# Fitting a minibinder to bacterial valyl-tRNA synthetase

The surface that this binder covers on bacterial valyl-tRNA synthetase consists of a helix bearing both hydrophobic and charged side chains, together with neighbouring strands and loops. The 83-residue minibinder meets it with three helices and a loop.

Target sequence: MDITPLIPEDRQVIDSYGPGRFQIAGITYTGPVLVFPNAVLSWDVAESDDVFSALDPATLGAISAANPAIEVLLLGTGAKTEFVRPSLKASIKQSIGLTPDAMETGAACRTYNILLAEGRRVAAAMMPV

Starting binder: DYSYIRAALSPPQRDGPYTLRDHRADTRHTLRILRRLLRQAIENGDSEEEIQRLRASVERVDEGLRVAYEEFKAKHGLTDNDN

Co-folded model of the target and the binder:
Amino acid sequence: MDITPLIPEDRQVIDSYGPGRFQIAGITYTGPVLVFPNAVLSWDVAESDDVFSALDPATLGAISAANPAIEVLLLGTGAKTEFVRPSLKASIKQSIGLTPDAMETGAACRTYNILLAEGRRVAAAMMPV
Amino acid sequence: DYSYIRAALSPPQRDGPYTLRDHRADTRHTLRILRRLLRQAIENGDSEEEIQRLRASVERVDEGLRVAYEEFKAKHGLTDNDN
Repeated sequence: MDITPLIPEDRQVIDSYGPGRFQIAGITYTGPVLVFPNAVLSWDVAESDDVFSALDPATLGAISAANPAIEVLLLGTGAKTEFVRPSLKASIKQSIGLTPDAMETGAACRTYNILLAEGRRVAAAMMPV
Repeated sequence: DYSYIRAALSPPQRDGPYTLRDHRADTRHTLRILRRLLRQAIENGDSEEEIQRLRASVERVDEGLRVAYEEFKAKHGLTDNDN
């Protein structure tokens, strides 16, 4: 069956992911990313297992500056679901106005695509697997 | 018309197998988020049009994920016991 996604052509749909990389709207990105419906940016964080113990919410500033405003932020924790402390989620909410939904990166990619297809204003901040 | 949802449910290509456990987890995340947005829209007194749009999204995604789950199982020779 030839089913083409009904996401508008200018939207940043996630095509694939693997170790250290993402393919989004046909373009390959290496390292951590911030994915918006209309743009992909490098996320200025180190690729490490400990990033979520000391994440600086200021690195998510582009999320709060998005226009139109983002209503859902997905936080992709890498190859495994990592615990994101409530205090960090509260700090992010204080800084950018959104409480993130944390999950392993593969789930974030799939959830992002579905929410994007439903017309939701979703962004994803993701460590690669 | 579920063609839109079925297309959106084609998972991104990844290294390694996509399992029934993965599909169940994706279903929970997506529906949890949409249901939260619906609850917030009602609580905030958003327009009836927005509330109905969110109800439709929940129903559409719930049904589309269920259909894709059955298609995924059939395509890979899986049953409910193949977690």

All structures and binding effects described here are computed predictions, not experimental measurements. Each trial makes one or more substitutions in the template, meaning the best binder so far, and is compared with it.

## Trial 1

Q: Does the p.Gln13Arg/p.Ser57Ala variant retain, exceed or fall short of the template's binding?

A: It is predicted to retain it. In the binder's loop, Arg13 keeps the backbone hydrogen bonds to target Asp15 and Tyr17 and also reaches target Ser16 and Gln23. In helix 3, Ala57 still touches target Glu118 but has no hydroxyl to bond with it. The starting design remains the template.

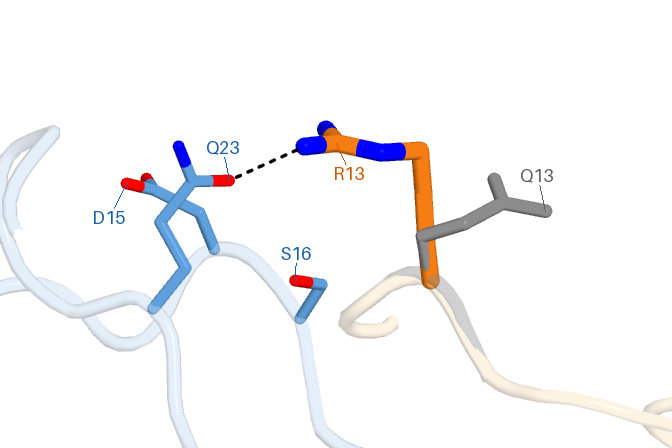
Binder p.Gln13Arg near target Asp15, Ser16 and Gln23, with the old side chain gray, the new one orange and target residues blue. Throughout, dashed lines are the polar contacts of just the one model drawn; the discussion ignores those that don't recur across predictions.

## Trial 2

Q: Could p.Gln13Arg/p.Asp15Ala cost the binder some of its grip?

A: No, the modelled grip stays much as before. Binder Arg13 now loses the backbone bonds and sits near the like-charged target Arg21, while binder Ala15 gives up target Pro19 and a salt bridge to Arg21. The contacts do not explain why this is tolerated.

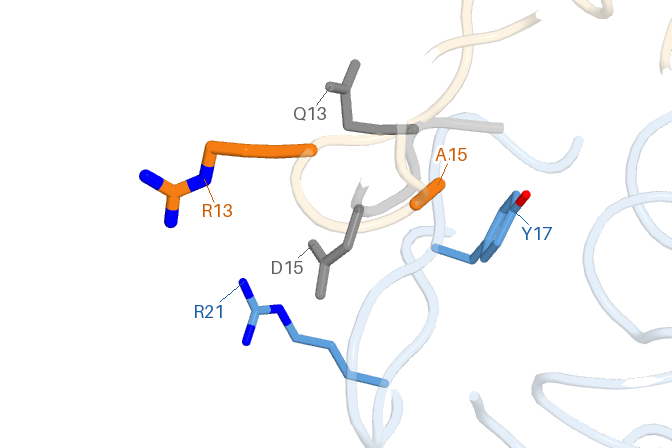
Binder p.Gln13Arg/p.Asp15Ala near target Tyr17 and Arg21, with the old binder overlaid on the new pose.

## Trial 3

Q: What is the verdict on p.Tyr4Phe?

A: Neutral, by prediction. Tyr4, in binder helix 1, rests against target Ala117 and Glu118, whereas phenylalanine only grazes Ala117. A new salt bridge from binder Asp22 to target Arg110 may compensate.

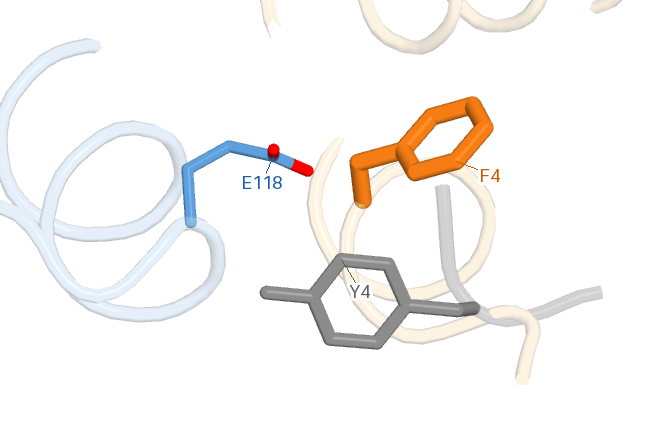
Overlay of binder p.Tyr4Phe beside target Glu118.

## Trial 4

Q: Is the p.Asp26Pro/p.Leu65Arg variant a weaker or stronger partner?

A: Apparently neither, in the model. In binder helix 2, Pro26 forfeits a salt bridge to target Arg110 but still touches it, adding contact with target Ala107 and a backbone hydrogen bond to Thr111. Binder position 65 loses only a marginal contact with target Ile114.

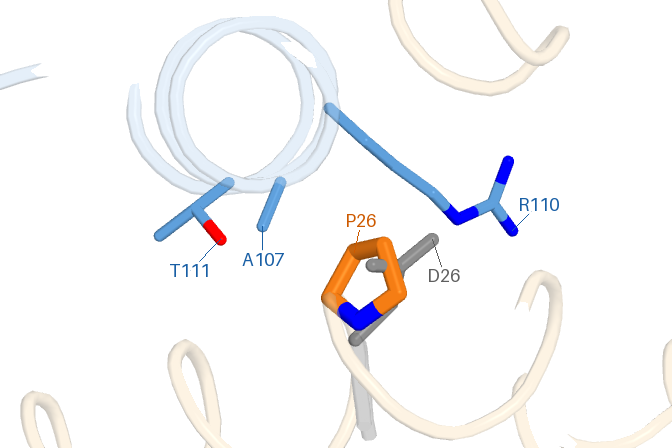
Binder p.Asp26Pro among target Ala107, Arg110 and Thr111.

## Trial 5

Q: Tighter or looser binding after p.Ala8Leu/p.Leu65Val?

A: Neither, as computed. The larger Leu8 in binder helix 1 settles against target Ile114, as does binder Ala7, while binder positions 61 and 65 lose touch with it. One hydrophobic contact seems to replace another.

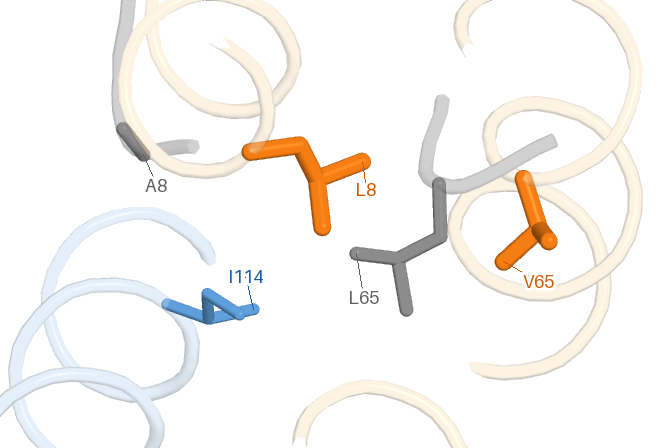
Overlay of binder p.Ala8Leu/p.Leu65Val around target Ile114.

## Trial 6

Q: Is p.Asp15Glu/p.Glu50Asp affinity-enhancing, affinity-reducing or affinity-neutral?

A: Affinity-neutral, the model suggests. Both side chains keep their charge but change length, and both lose a salt bridge: binder position 15 to target Arg21, and binder position 50 to target Arg120. Neither bridge appears essential.

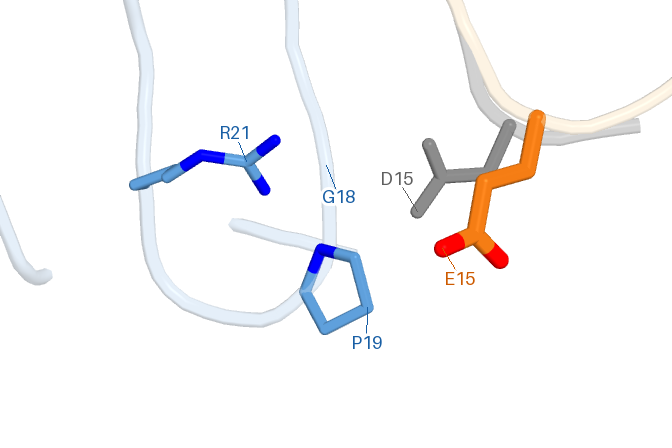
Binder p.Asp15Glu near target Gly18, Pro19 and Arg21.

## Trial 7

Q: Does p.Arg14Gln/p.Arg60Lys match, exceed or fall short of the template's binding?

A: It roughly matches it in the prediction. Gln14 removes a positive charge from the binder's loop near target Arg110 and hydrogen-bonds to that residue and target Tyr17. The shorter Lys60 in binder helix 3 loses a salt bridge to target Glu118. The effects may cancel, or both may be small.

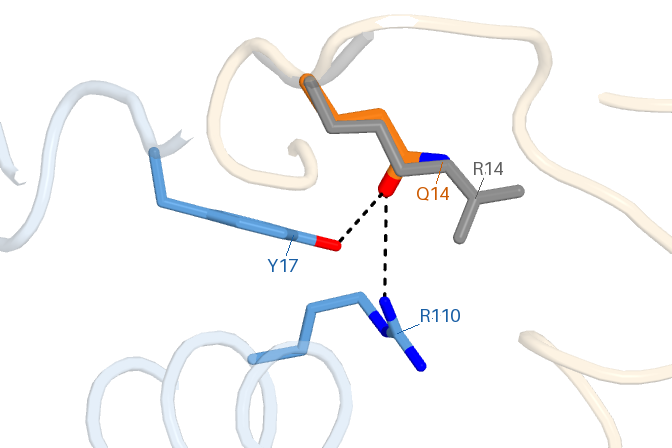
Binder p.Arg14Gln beside target Tyr17 and Arg110.

## Trial 8

Q: Could p.Asp26Pro alone loosen the binder's grip?

A: No, the predicted grip holds steady. Binder Pro26 again trades the salt bridge for packing against target Ala107 and Arg110. Binder Leu9 and His23 now hydrogen-bond to that arginine, perhaps standing in for the missing acid.

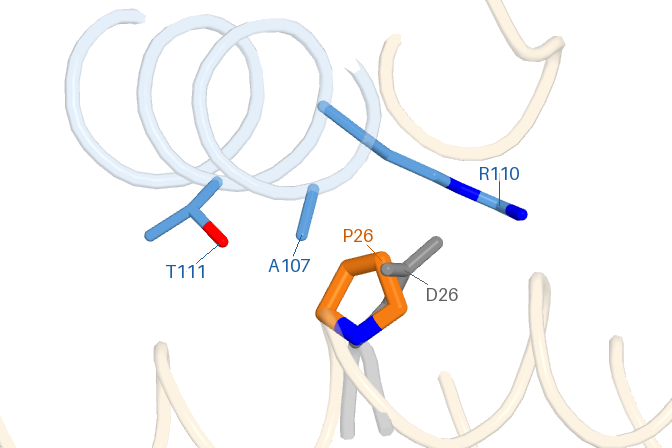
Binder p.Asp26Pro with target Ala107, Arg110 and Thr111.

## Trial 9

Q: What is the verdict on p.Tyr4Asn/p.Val61Leu?

A: Neutral, as modelled. The small, polar binder Asn4 makes no lasting contact, and binder Leu61 keeps target Glu118 but leaves Ile114. The whole binder shifts, bringing its Thr30 against target Leu115, so individual effects are hard to separate.

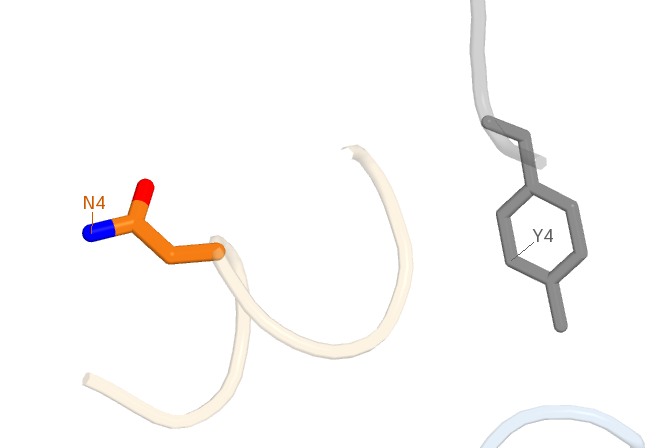
Overlay of binder p.Tyr4Asn, with no target residue near enough to draw.

## Trial 10

Q: Does p.Ile51Val/p.Ala74Leu make a weaker or stronger partner?

A: Neither, by the computed result. Both positions lie in binder helix 3 and have no steady contact with the target before or after, which probably explains it. The template is still the starting design.

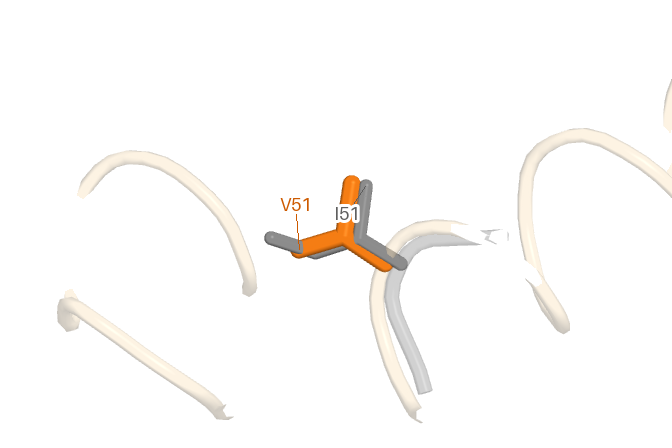
Binder p.Ile51Val, with no target residue near enough to draw.

## Trial 11

Q: Tighter or looser binding after p.Ala7Trp/p.Arg14Gly?

A: Tighter, the model predicts. In binder helix 1, Ala7 has no steady partner, but the broad ring of Trp7 reaches the hydrophobic target Val13. Binder Gly14 gives up most contact with target Tyr17, yet removes a positive charge near target Arg110 and allows more backbone shapes. Either substitution could be responsible, and both enter the template.

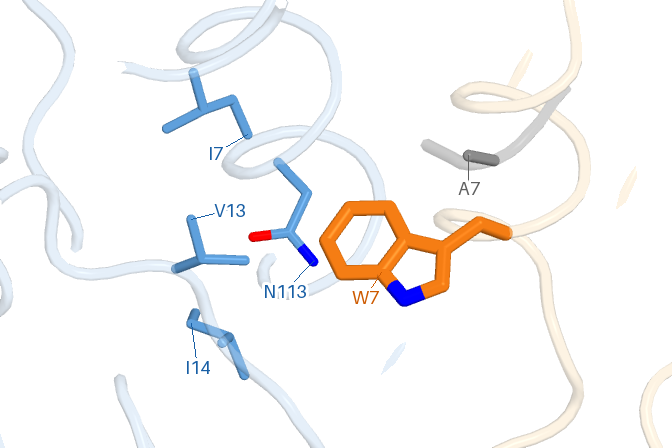
Overlay of binder p.Ala7Trp near target Ile7, Val13, Ile14 and Asn113.

## Trial 12

Q: Is p.Asp26Trp/p.Ile33Leu affinity-enhancing, affinity-reducing or affinity-neutral?

A: Affinity-reducing, by prediction. Binder Trp26 lies against target Ala107, Arg110 and Ile114 without the salt bridge, while binder Leu33 keeps target Val72, Asp101 and Leu115. Elsewhere, binder Tyr4 loses target Leu6 and its hydrogen bond to Glu118, and binder Arg32 loses its bridge to target Asp101. Since proline is tolerated at position 26, bulk is a likelier problem than lost charge, though Leu33 may contribute. The template is unchanged.

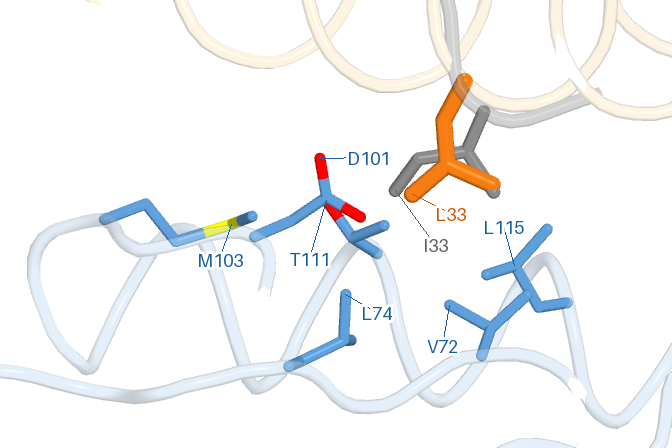
Binder p.Ile33Leu among target Val72, Leu74, Asp101, Met103 and Leu115.

## Trial 13

Q: Does the p.Asp22Phe variant retain, exceed or fall short of the template's binding?

A: It is expected to retain it. Phe22 removes a negative charge from binder helix 2 near target Glu104 and leans on target Arg110. Binder Val61 loses target Ile114, possibly offsetting any gain. The substitution is not kept.

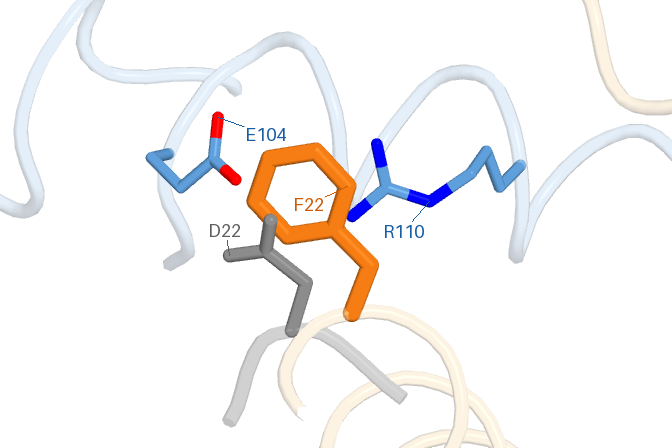
Binder p.Asp22Phe near target Glu104 and Arg110.

## Trial 14

Q: Could p.Pro11Met cost the binder some of its grip?

A: No, the predicted grip tightens. In the template's loop, Pro11 has no steady contact, whereas the long, flexible Met11 nestles against target Ile14, Ser16, Tyr17 and Cys109. Binder Pro12 gains a backbone hydrogen bond with target Tyr17, and binder Gln13 bonds to target Arg110. Filling this partly hydrophobic site plausibly seats the whole loop. Met11 joins the template.

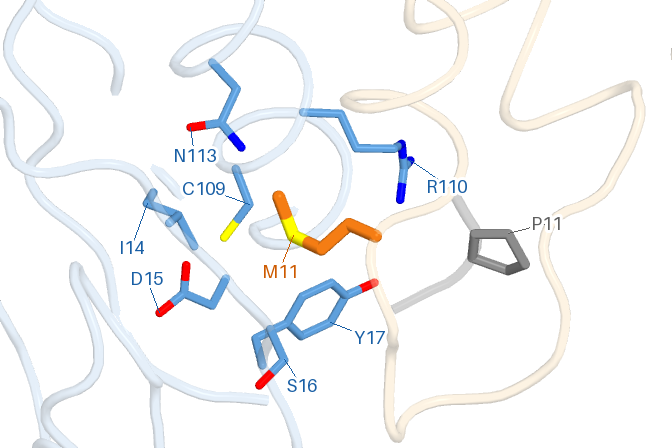
Overlay of binder p.Pro11Met among target Ile14, Ser16, Tyr17 and Cys109.

## Trial 15

Q: What is the verdict on p.Gly14Ile?

A: Detrimental, as computed. Binder Ile14 touches target Gly18 and Pro19, but binder positions 12, 14 and 15 all lose hydrogen bonds to target Tyr17. The branched side chain probably disfavors the loop shape that glycine allows in this template. Gly14 stays.

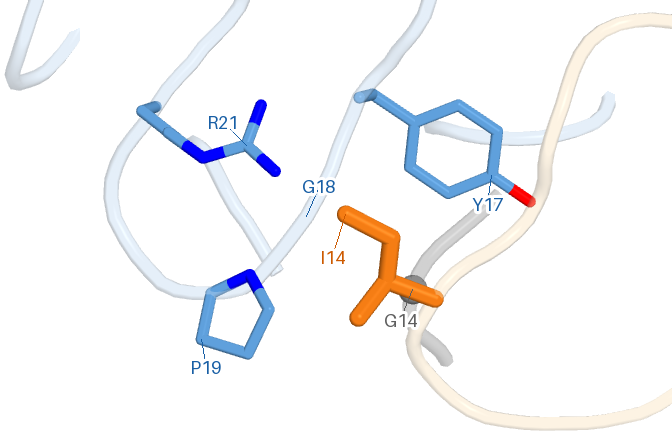
Binder p.Gly14Ile near target Tyr17, Gly18, Pro19 and Arg21.

## Trial 16

Q: Is the p.Tyr18Asn/p.Asp22Met variant a weaker or stronger partner?

A: Weaker, it appears from the model. Binder Asn18 loses the contact that the tyrosine ring makes with target Arg110, and binder Met22 only brushes that arginine. The ring may matter in this template, but its contact also disappears in trials 4 and 8 without penalty, so the cause is uncertain. Neither substitution is kept.

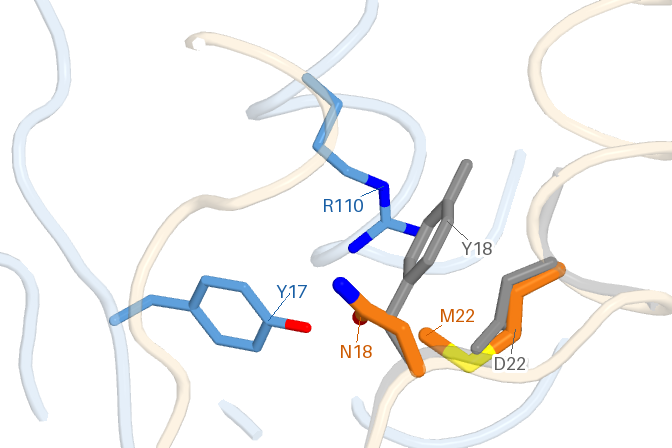
Binder p.Tyr18Asn/p.Asp22Met near target Tyr17 and Arg110.

## Trial 17

Q: Tighter or looser binding after p.Asp26Tyr/p.Val61Tyr?

A: Much looser, by prediction. Binder Tyr26 exchanges the salt bridge for a hydrogen bond to target Glu104 and packing along Gly106, Ala107 and Arg110. Binder Tyr61 keeps target Ile114 but loses Glu118. In the loop, binder Pro12 and Asp15 lose their hydrogen bonds to target Tyr17. One or both large rings may displace the binder enough to disturb that loop. The template stands.

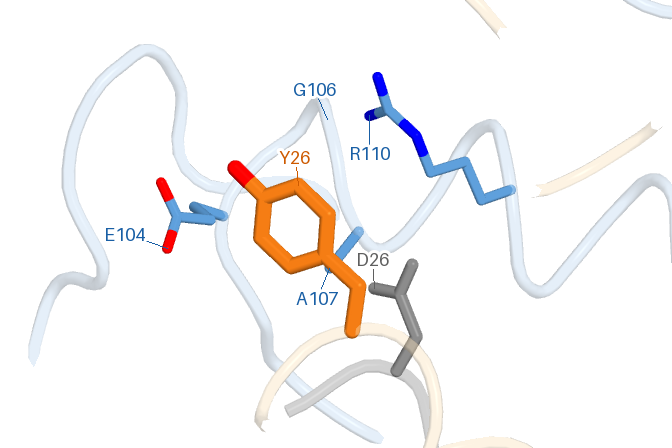
Binder p.Asp26Tyr beside target Glu104, Gly106, Ala107 and Arg110.

## Trial 18

Q: Is p.Met11Gln/p.Arg60Phe affinity-enhancing, affinity-reducing or affinity-neutral?

A: Affinity-reducing, in the model. Binder Gln11 is similar in length to methionine but polar, and merely skims target Ile14, Asp15 and Ser16. Binder Pro12 loses its backbone bond to target Tyr17, and binder Phe60 cannot form the salt bridge to target Glu118. Losing that bridge is tolerated in trial 7, which points toward position 11 without isolating it. Both substitutions are set aside.

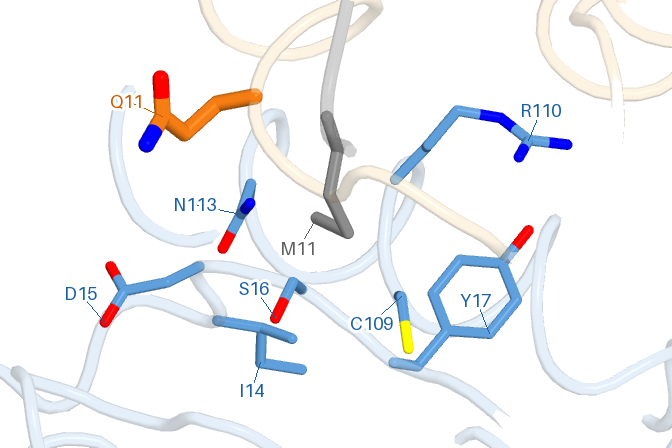
Binder p.Met11Gln near target Ile14, Asp15, Ser16, Tyr17 and Cys109.

## Trial 19

Q: Does p.Asp15Ile/p.Ile33Gln match, exceed or fall short of the template's binding?

A: It about matches it, as computed. Binder Ile15 loses a hydrogen bond to target Tyr17 but lies against Tyr17, Pro19 and Val129. Binder Gln33 leaves target Leu115, keeps Val72 and hydrogen-bonds to Asp101, which loses its salt bridge with binder Arg36. Both sites offer polar and nonpolar partners, perhaps explaining the tolerance. The template is unchanged.

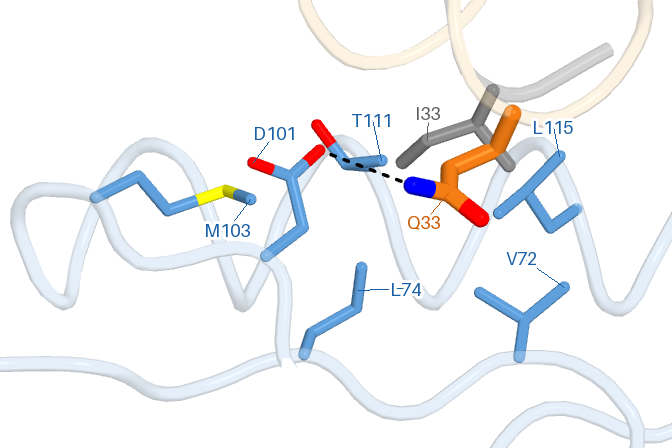
Binder p.Ile33Gln among target Val72, Leu74, Asp101, Met103 and Leu115.

## The best design

The best design is p.Ala7Trp/p.Pro11Met/p.Arg14Gly, reached in trial 14. Its predicted binding is far better than the starting design's, and its interface is modelled with confidence.

Final binder: DYSYIRWALSMPQGDGPYTLRDHRADTRHTLRILRRLLRQAIENGDSEEEIQRLRASVERVDEGLRVAYEEFKAKHGLTDNDN

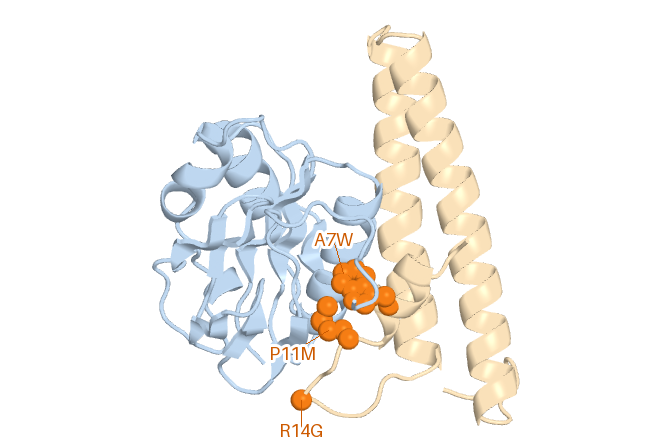
The final complex, with the target pale blue, the binder pale orange and side chains that differ from the start as orange spheres.

## What this target wants from a binder

The predictions favor a binder loop fitted closely around target Tyr17. The clearest gain comes from a flexible hydrophobic side chain, methionine, at binder position 11, against target Ile14, Ser16, Tyr17 and Cys109. Binder Pro12 and Gly14 supply backbone hydrogen bonds to that tyrosine. A large aromatic at binder position 7 covers target Ile7, Val13 and Asn113, although its benefit is seen only together with Gly14.

Hydrophobic binder residues carry much of the remaining interface: Ile33, Leu34 and Leu37 around target Val72 and Leu115, and Ala8 and Val61 on target Ile114. Binder Tyr18 and Asp26 meet target Arg110. Salt bridges also link binder Arg32 and Arg36 to target Asp101, binder Glu50 to target Arg120, and binder Arg60 to target Glu118, though each is lost in some variant without predicted cost.

The predictions argue against isoleucine at binder position 14. Less certainly, because the evidence comes from paired substitutions, they disfavor large aromatics at positions 26 and 61, a polar residue at 11 and loss of the ring at 18. Overall, they favor added packing that leaves the loop's hydrogen bonds to target Tyr17 intact.